Scientist: This site on a rhodanese domain protein from Psychromonas mixes greasy side chains with polar groups and exposed backbone. How does a helical minibinder cover the first while finding hydrogen-bond partners for the rest?

The target is: MIIKNMLKLATLLLFSSFCNAQVSHIEPQQLIKQIQNEKLLVILDVRTENEYTQGHIQGAINIPYDQLRKEQDKIIAYKDQQVILYCHSGRRADMAARTLQALGFTKLIDLTGHMVLWEQLQYPLVN

The starting binder is: SEEEEQEEENEVMMIVLNMYKKQVERAERKGATSYAWREAKYWTDKALAAPPDEQQQYLTLAVKYWKAYKREQQ

This is the structural model for those sequences.
Amino acid sequence: MIIKNMLKLATLLLFSSFCNAQVSHIEPQQLIKQIQNEKLLVILDVRTENEYTQGHIQGAINIPYDQLRKEQDKIIAYKDQQVILYCHSGRRADMAARTLQALGFTKLIDLTGHMVLWEQLQYPLVN
Amino acid sequence: SEEEEQEEENEVMMIVLNMYKKQVERAERKGATSYAWREAKYWTDKALAAPPDEQQQYLTLAVKYWKAYKREQQ
Repeated sequence: MIIKNMLKLATLLLFSSFCNAQVSHIEPQQLIKQIQNEKLLVILDVRTENEYTQGHIQGAINIPYDQLRKEQDKIIAYKDQQVILYCHSGRRADMAARTLQALGFTKLIDLTGHMVLWEQLQYPLVN
Repeated sequence: SEEEEQEEENEVMMIVLNMYKKQVERAERKGATSYAWREAKYWTDKALAAPPDEQQQYLTLAVKYWKAYKREQQ
């Protein structure tokens, strides 16, 4: 009886982890401090190439959200590392996160507020 | 605490301002001399020299002129 309940709980925990792989968040203030400290970061900009070229966060790699499977060779080496995702407002990053989770990424981090908040805070871009 | 939050905000402001300073200086080494660049440099330097409670208004001006400079480059 107790063993059966432990198995049900373990199954739910495994299922929940598999189906709802967690995406943590980083605030812009925390990210800019890590950039300043020259920490080795994997930052993935899932906006269009044109948006990226017009200005992006220092050190970001660009792979548009709908090209991730096709271009996975560019990012798959980082699947066991923390990867910080951003887009313009969040929707494309949510879709990218699901694709990356299906590709085996387990340490995804969402940039709170994405480019909208970053620009509202007047934080710098490069191009 | 409120004191810790203010210290954090001040630290981040200095990081932001120093990043703009590096961009302004890189542009200078590449030959920037335009009015927009000179204004961006002026307000960036003024913000860095200012007490914390004055830095935001100068940052806003620095960013305005830096964006104007970047548009000149397109």

Colleague: All structures and binding changes here come from computation, not from experiment. The binder's first helix lies against target helix residues Q29, I32, K33, I35 and Q36, and the loop from Q122 to N127. Its third helix also reaches that loop. Each step is compared with the parent, the best design up to then.

Scientist: Binder T44, in helix 2, has no lasting target contact. Does T44I push affinity up or down?

Colleague: Up, by prediction, so it is kept. Isoleucine doesn't engage the target either, so any benefit is presumably indirect, perhaps through the binder's own packing.

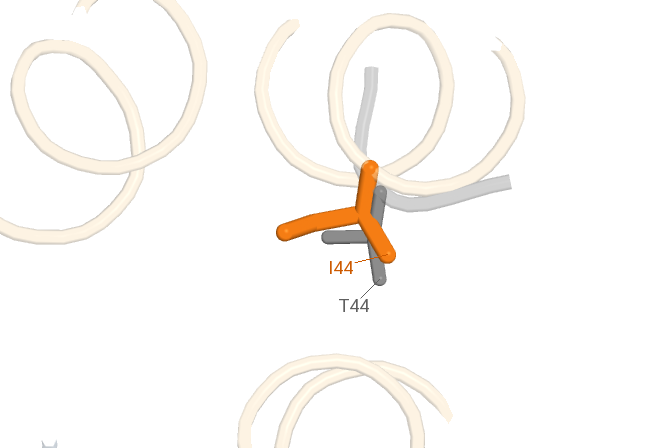
T44I, with no target residue near enough to draw; close-ups show old side chains in gray, new in orange and target residues in blue. These views use one predicted model apiece and draw its polar contacts as dashes; the description keeps to bonds found in a majority of the models.

Scientist: What's the verdict on R26E? That helix 1 arginine also stays off the target.

Colleague: Indifferent: no real change is predicted, and the parent stays. Glutamate finds no partner, so reversing this charge alone seems to matter little.

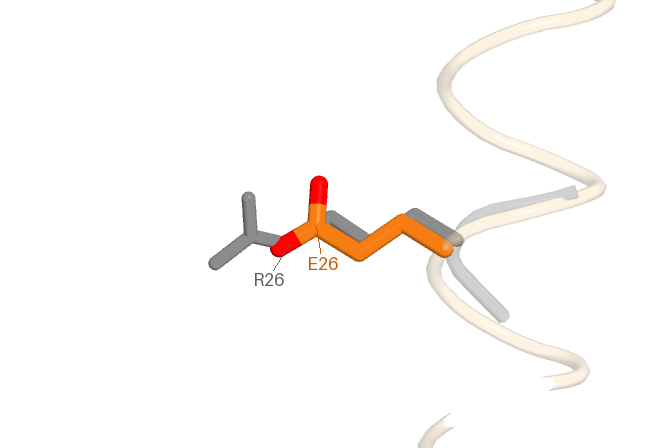
R26E, with no target residue close by.

Scientist: Binder K70, in helix 3, hydrogen-bonds to target N127. What would you expect K70E to do to binding?

Colleague: Probably weaken it. Glutamate only grazes N127, likely because it is shorter and cannot donate a hydrogen bond as lysine does.

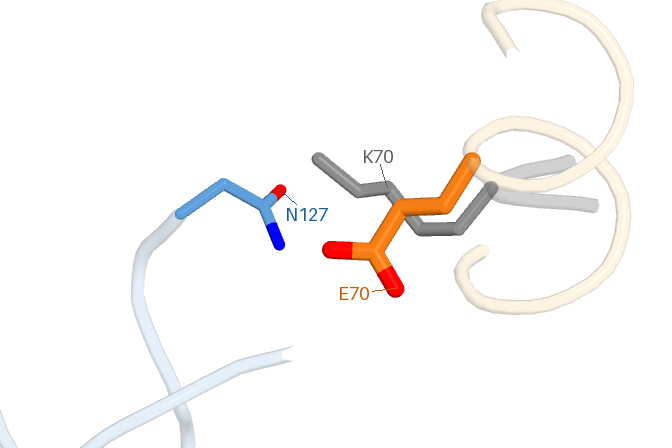
K70E beside target N127.

Scientist: In helix 1, V12 rests against target Q29, K33 and Y123, and I15 against I32, K33 and Q36. Y20 lies along Q122, Y123 and P124, with hydrogen bonds to the backbone there. Up or down for V12L, I15A and Y20R together?

Colleague: Far down, in the prediction, and the binder can't be placed reliably. Changing so much nonpolar surface may spoil the fit, but no single substitution can be blamed.

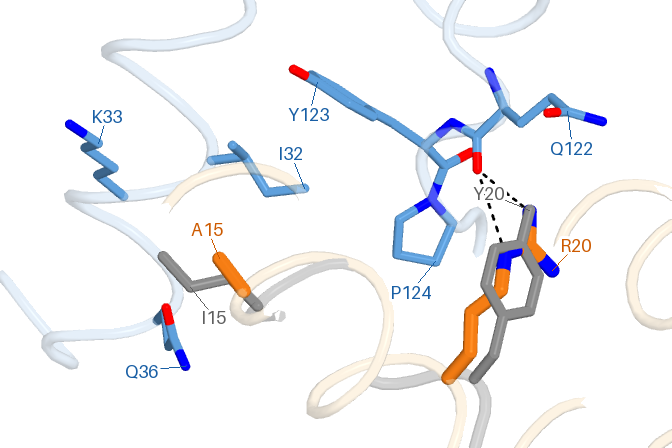
Y20R and I15A with target I32, K33, Q36, Q122, Y123 and P124.

Scientist: And the verdict on K22R and R26E in helix 1, with L61E in helix 3? None of the old residues holds the target.

Colleague: Favorable: much stronger predicted binding, and all three carry forward. The new residues make no persistent target contact at this stage, so contacts don't explain it. R26E did little alone, which points to the other substitutions or the combination.

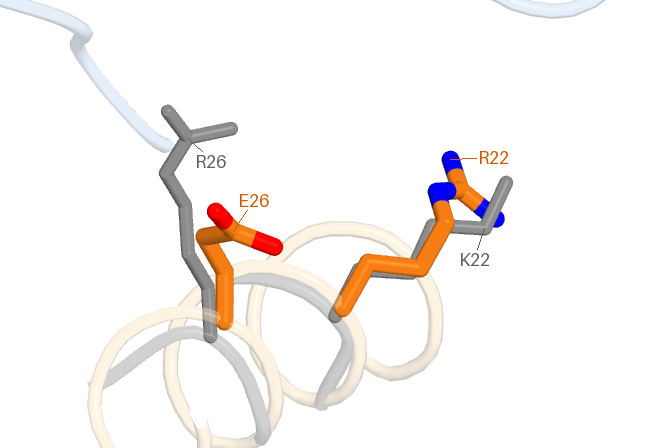
K22R and R26E, with no target residue in drawing range.

Scientist: Binder Q23, in helix 1, hydrogen-bonds to the backbone of target L125. What should Q23E do?

Colleague: Probably weaken binding. Glutamate merely brushes L125 and V126. It has glutamine's shape but lacks the amide NH2, which suggests the backbone needs a donor here.

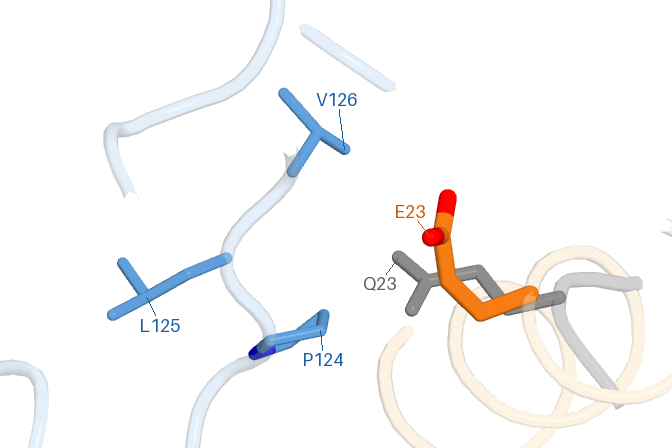
Q23E near target P124, L125 and V126.

Scientist: Binder W37 sits in helix 2, clear of the target. Which way does W37Y move affinity?

Colleague: Neither direction, the prediction suggests, so W37 stays. Tyrosine remains off the interface, and either aromatic ring apparently serves.

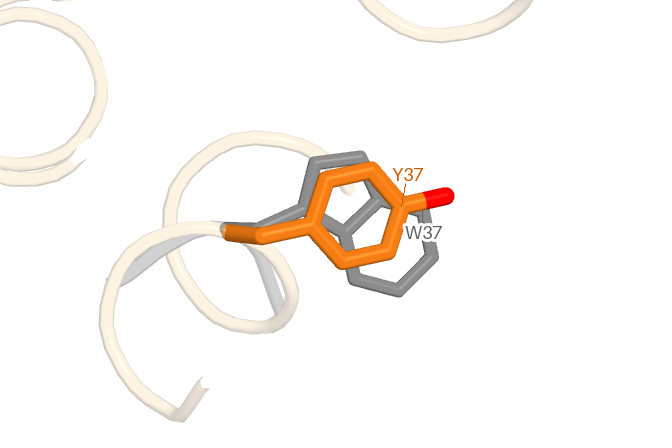
W37Y, with no target residue nearby.

Scientist: Binder M19, in helix 1, nestles among target I32, I35, Q36 and P124. How is M19Q judged?

Colleague: Unfavorable: weaker predicted binding. Glutamine keeps I32 and P124 but loses I35 and Q36. A polar amide is probably a poor replacement for methionine's flexible, greasy chain on this largely hydrophobic patch.

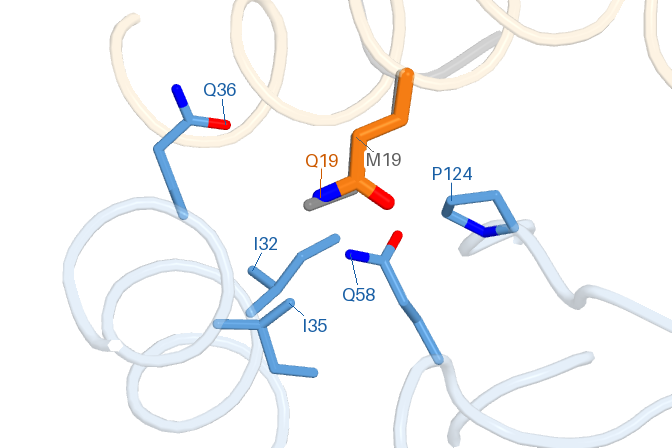
M19Q with target I32, I35, Q36, Q58 and P124.

Scientist: What do you expect from V12Y, given the valine's contacts with target Q29, K33 and Y123?

Colleague: Probably far weaker binding. Tyrosine retains only Q29, and the salt bridge from binder E8 to target K33 disappears. The ring seems too large for the space, disturbing its neighbors too.

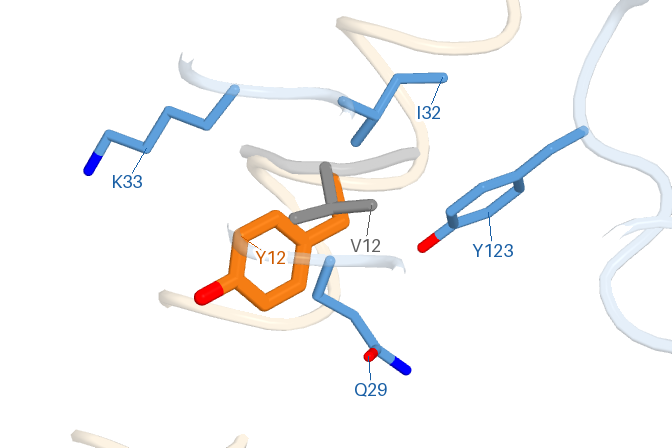
V12Y among target Q29, I32, K33 and Y123.

Scientist: Binder V63, in helix 3, just skims target Q122. Does V63I raise or lower affinity?

Colleague: It lowers predicted affinity sharply. Isoleucine presses more fully against Q122, but binder Y20 loses its hydrogen bond to the target's Y123 backbone. The extra bulk may nudge the loop out of alignment, so more contact needn't mean a better fit.

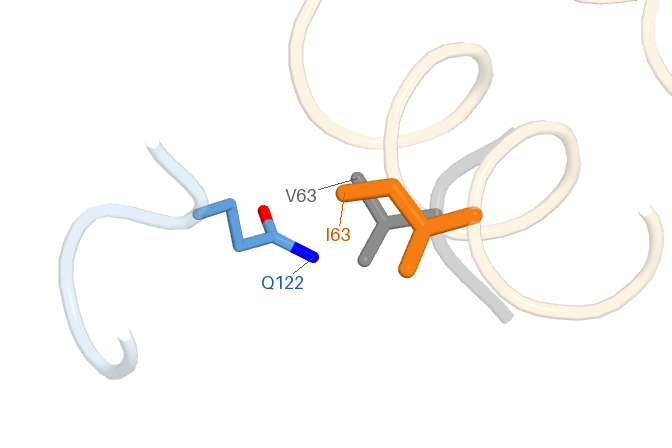
V63I next to target Q122.

Scientist: What's the verdict on Q23A, E26R and E61L? Q23 bonds to the target's L125 backbone, while neither glutamate has a target partner.

Colleague: Unfavorable: much weaker predicted binding. None of the replacements holds the target, and alanine cannot make that hydrogen bond. The step also reverses part of the earlier successful combination, so the causes can't be separated.

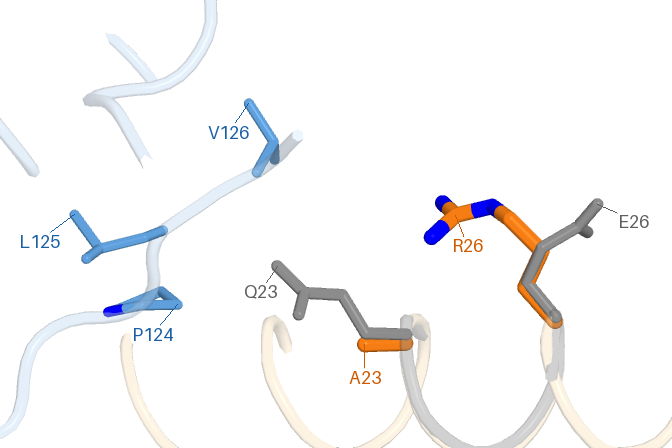
Q23A and E26R with target P124, L125 and V126.

Scientist: Back to the valine against target Q29, K33 and Y123. What would V12N do?

Colleague: Probably weaken binding greatly. Asparagine touches only Q29, and binder Y20's bond to the target's Y123 backbone is lost. Asparagine is near valine in size, so together with the tyrosine result, this suggests a need for something both compact and nonpolar.

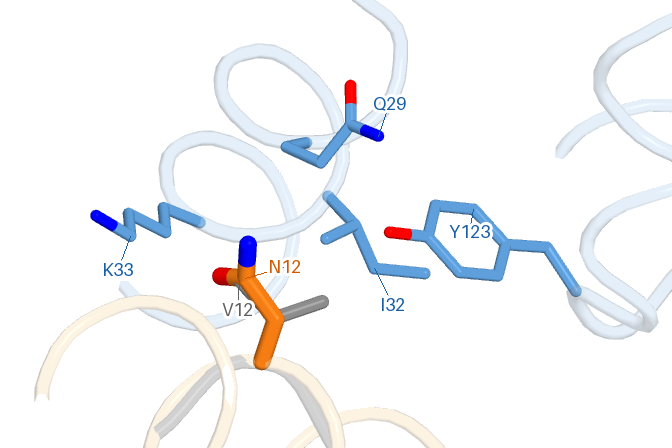
V12N among target Q29, I32, K33 and Y123.

Scientist: Binder D45, in helix 2, makes no regular contact with the target. Up or down for D45Y?

Colleague: Up, as modelled, and it joins the parent. Tyrosine gains no target contact, so the interface offers no explanation. Aspartate is a poor helix former, and replacing it might steady the fold.

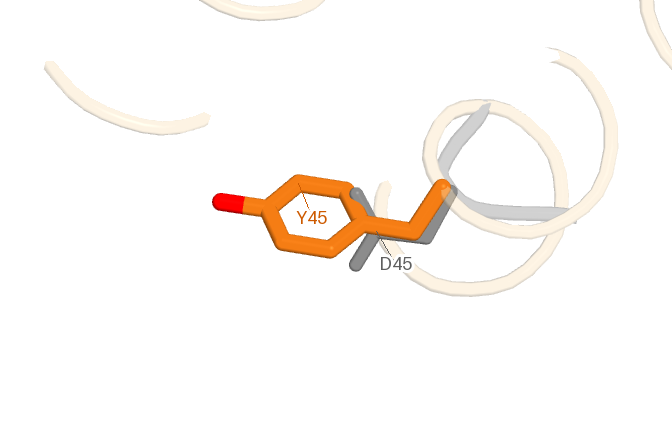
D45Y, with no target residue close enough to show.

Scientist: The binder's terminal Q74 hydrogen-bonds to target Q54. Your verdict on Q74T?

Colleague: Indifferent: predicted binding is about the same, and Q74 stays. The shorter threonine loses the contact, but a bond from an exposed chain end is probably worth little.

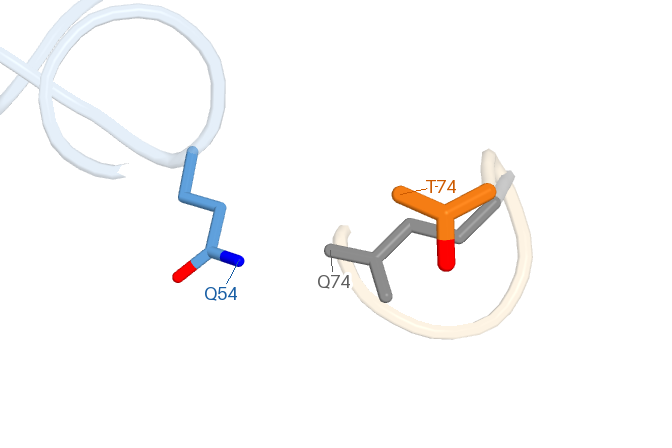
Q74T near target Q54.

Scientist: Binder I15 meets target I32, K33 and Q36, V16 leans on Y123, and V63 lightly touches Q122. What would you expect of I15L, V16I and V63M?

Colleague: Probably much weaker binding. L15 loses I32, although I16 adds P124 and M63 settles against Q122. Elsewhere, binder M19 parts from target Q36, Y20 stops packing against Y123, and T60 loses its bond to Q122. These conservative swaps may collectively crowd a close fit, though their shares are unknown.

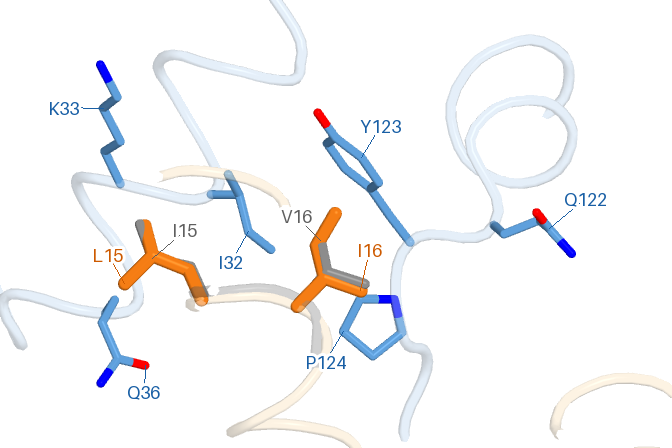
V16I and I15L with target I32, K33, Q36, Q122, Y123 and P124.

Scientist: Binder E8 forms a salt bridge with target K33. Y20 bonds to the Q122 backbone and covers Y123 and P124, while L59, in helix 3, grazes Q122. Where do E8T, Y20D and L59K take affinity?

Colleague: Steeply down, by prediction, with no dependable binding arrangement. Removing both the salt bridge and the ring while adding charges beside the loop could explain it, but nothing isolates one cause.

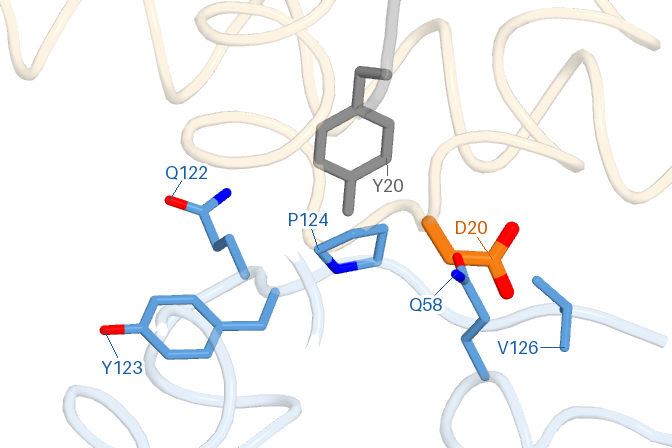
Y20D, laid onto the earlier design's pose, with target Q58, Q122, Y123, P124 and V126.

Scientist: What about I15K, Y20R and L59A? Those binder positions meet the target helix around I32, the loop around Y123 and the edge of Q122, respectively.

Colleague: Unfavorable: far weaker predicted binding, and again the docking is uncertain. Charged groups probably suit these nonpolar surfaces badly. Every step without a reliable placement so far has replaced Y20, though always alongside other substitutions.

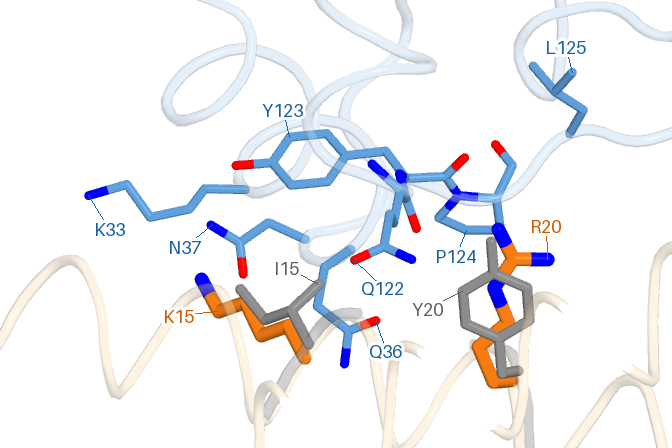
Y20R and I15K, laid onto the earlier design's pose, with target K33, Q36, N37, Q122, Y123, P124 and L125.

Scientist: Binder E11, in helix 1, only brushes target K33 in this parent. What might E11H do, if anything?

Colleague: Probably nothing, so E11 stays. Histidine lies against K33, and binder E8 gains packing there too, but these additions at the rim seem to count for little.

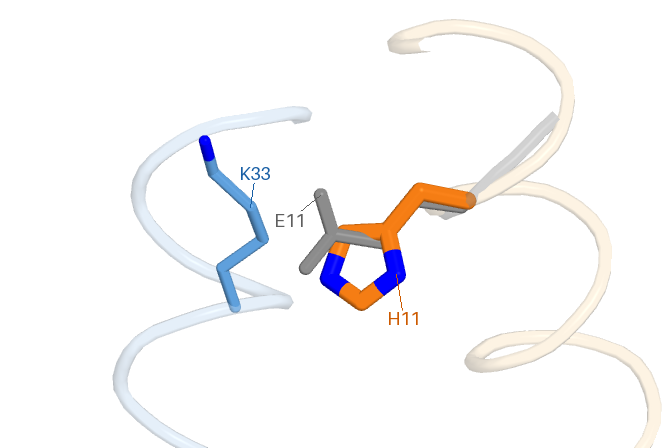
E11H beside target K33.

Scientist: Does Y20W alone push affinity up or down? The tyrosine bonds to the target's Q122 backbone and sits against Y123 and P124.

Colleague: Down, in the prediction. Tryptophan preserves those interactions, but binder M19 loses touch with target Q36. The larger ring may shift helix 1, suggesting that size matters here as well as aromatic character.

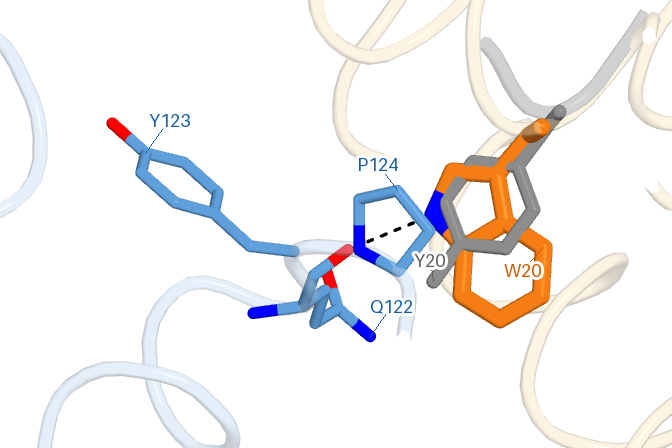
Y20W with target Q122, Y123 and P124.

Scientist: Which design comes out best overall?

Colleague: The one carrying K22R, R26E, T44I, D45Y and L61E, predicted to bind far better than the start. Its interface is modelled confidently and includes a hydrogen bond from binder R22 to target Q36, not evident when that substitution arrived.

Its sequence is: SEEEEQEEENEVMMIVLNMYKRQVEEAERKGATSYAWREAKYWIYKALAAPPDEQQQYLTEAVKYWKAYKREQQ

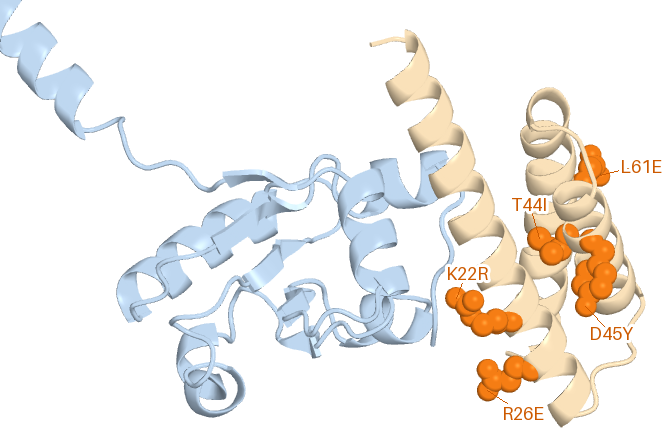
The final complex, with the target pale blue, the binder pale orange and side chains that differ from the start as orange spheres.

Scientist: So what does this target want from a binder?

Colleague: The predictions favor a closely fitted nonpolar stripe on binder helix 1: compact V12, with I15, V16 and M19, covering target I32, I35, Y123 and P124. Along the target loop, they favor tyrosine at binder position 20, hydrogen-bond donors at 23 and 70, and a small residue at 63. Binder E8 pairs with target K33, and Q56 and T60 bond to Q122, though none was changed alone. Binder positions 11, 37 and 74 look tolerant.

They disfavor polar replacements at binder 12 and 19, extra bulk at 12, 20 and 63, and glutamate in place of those donors. The predicted gains all came from leaving the central contacts intact and changing positions around or away from them.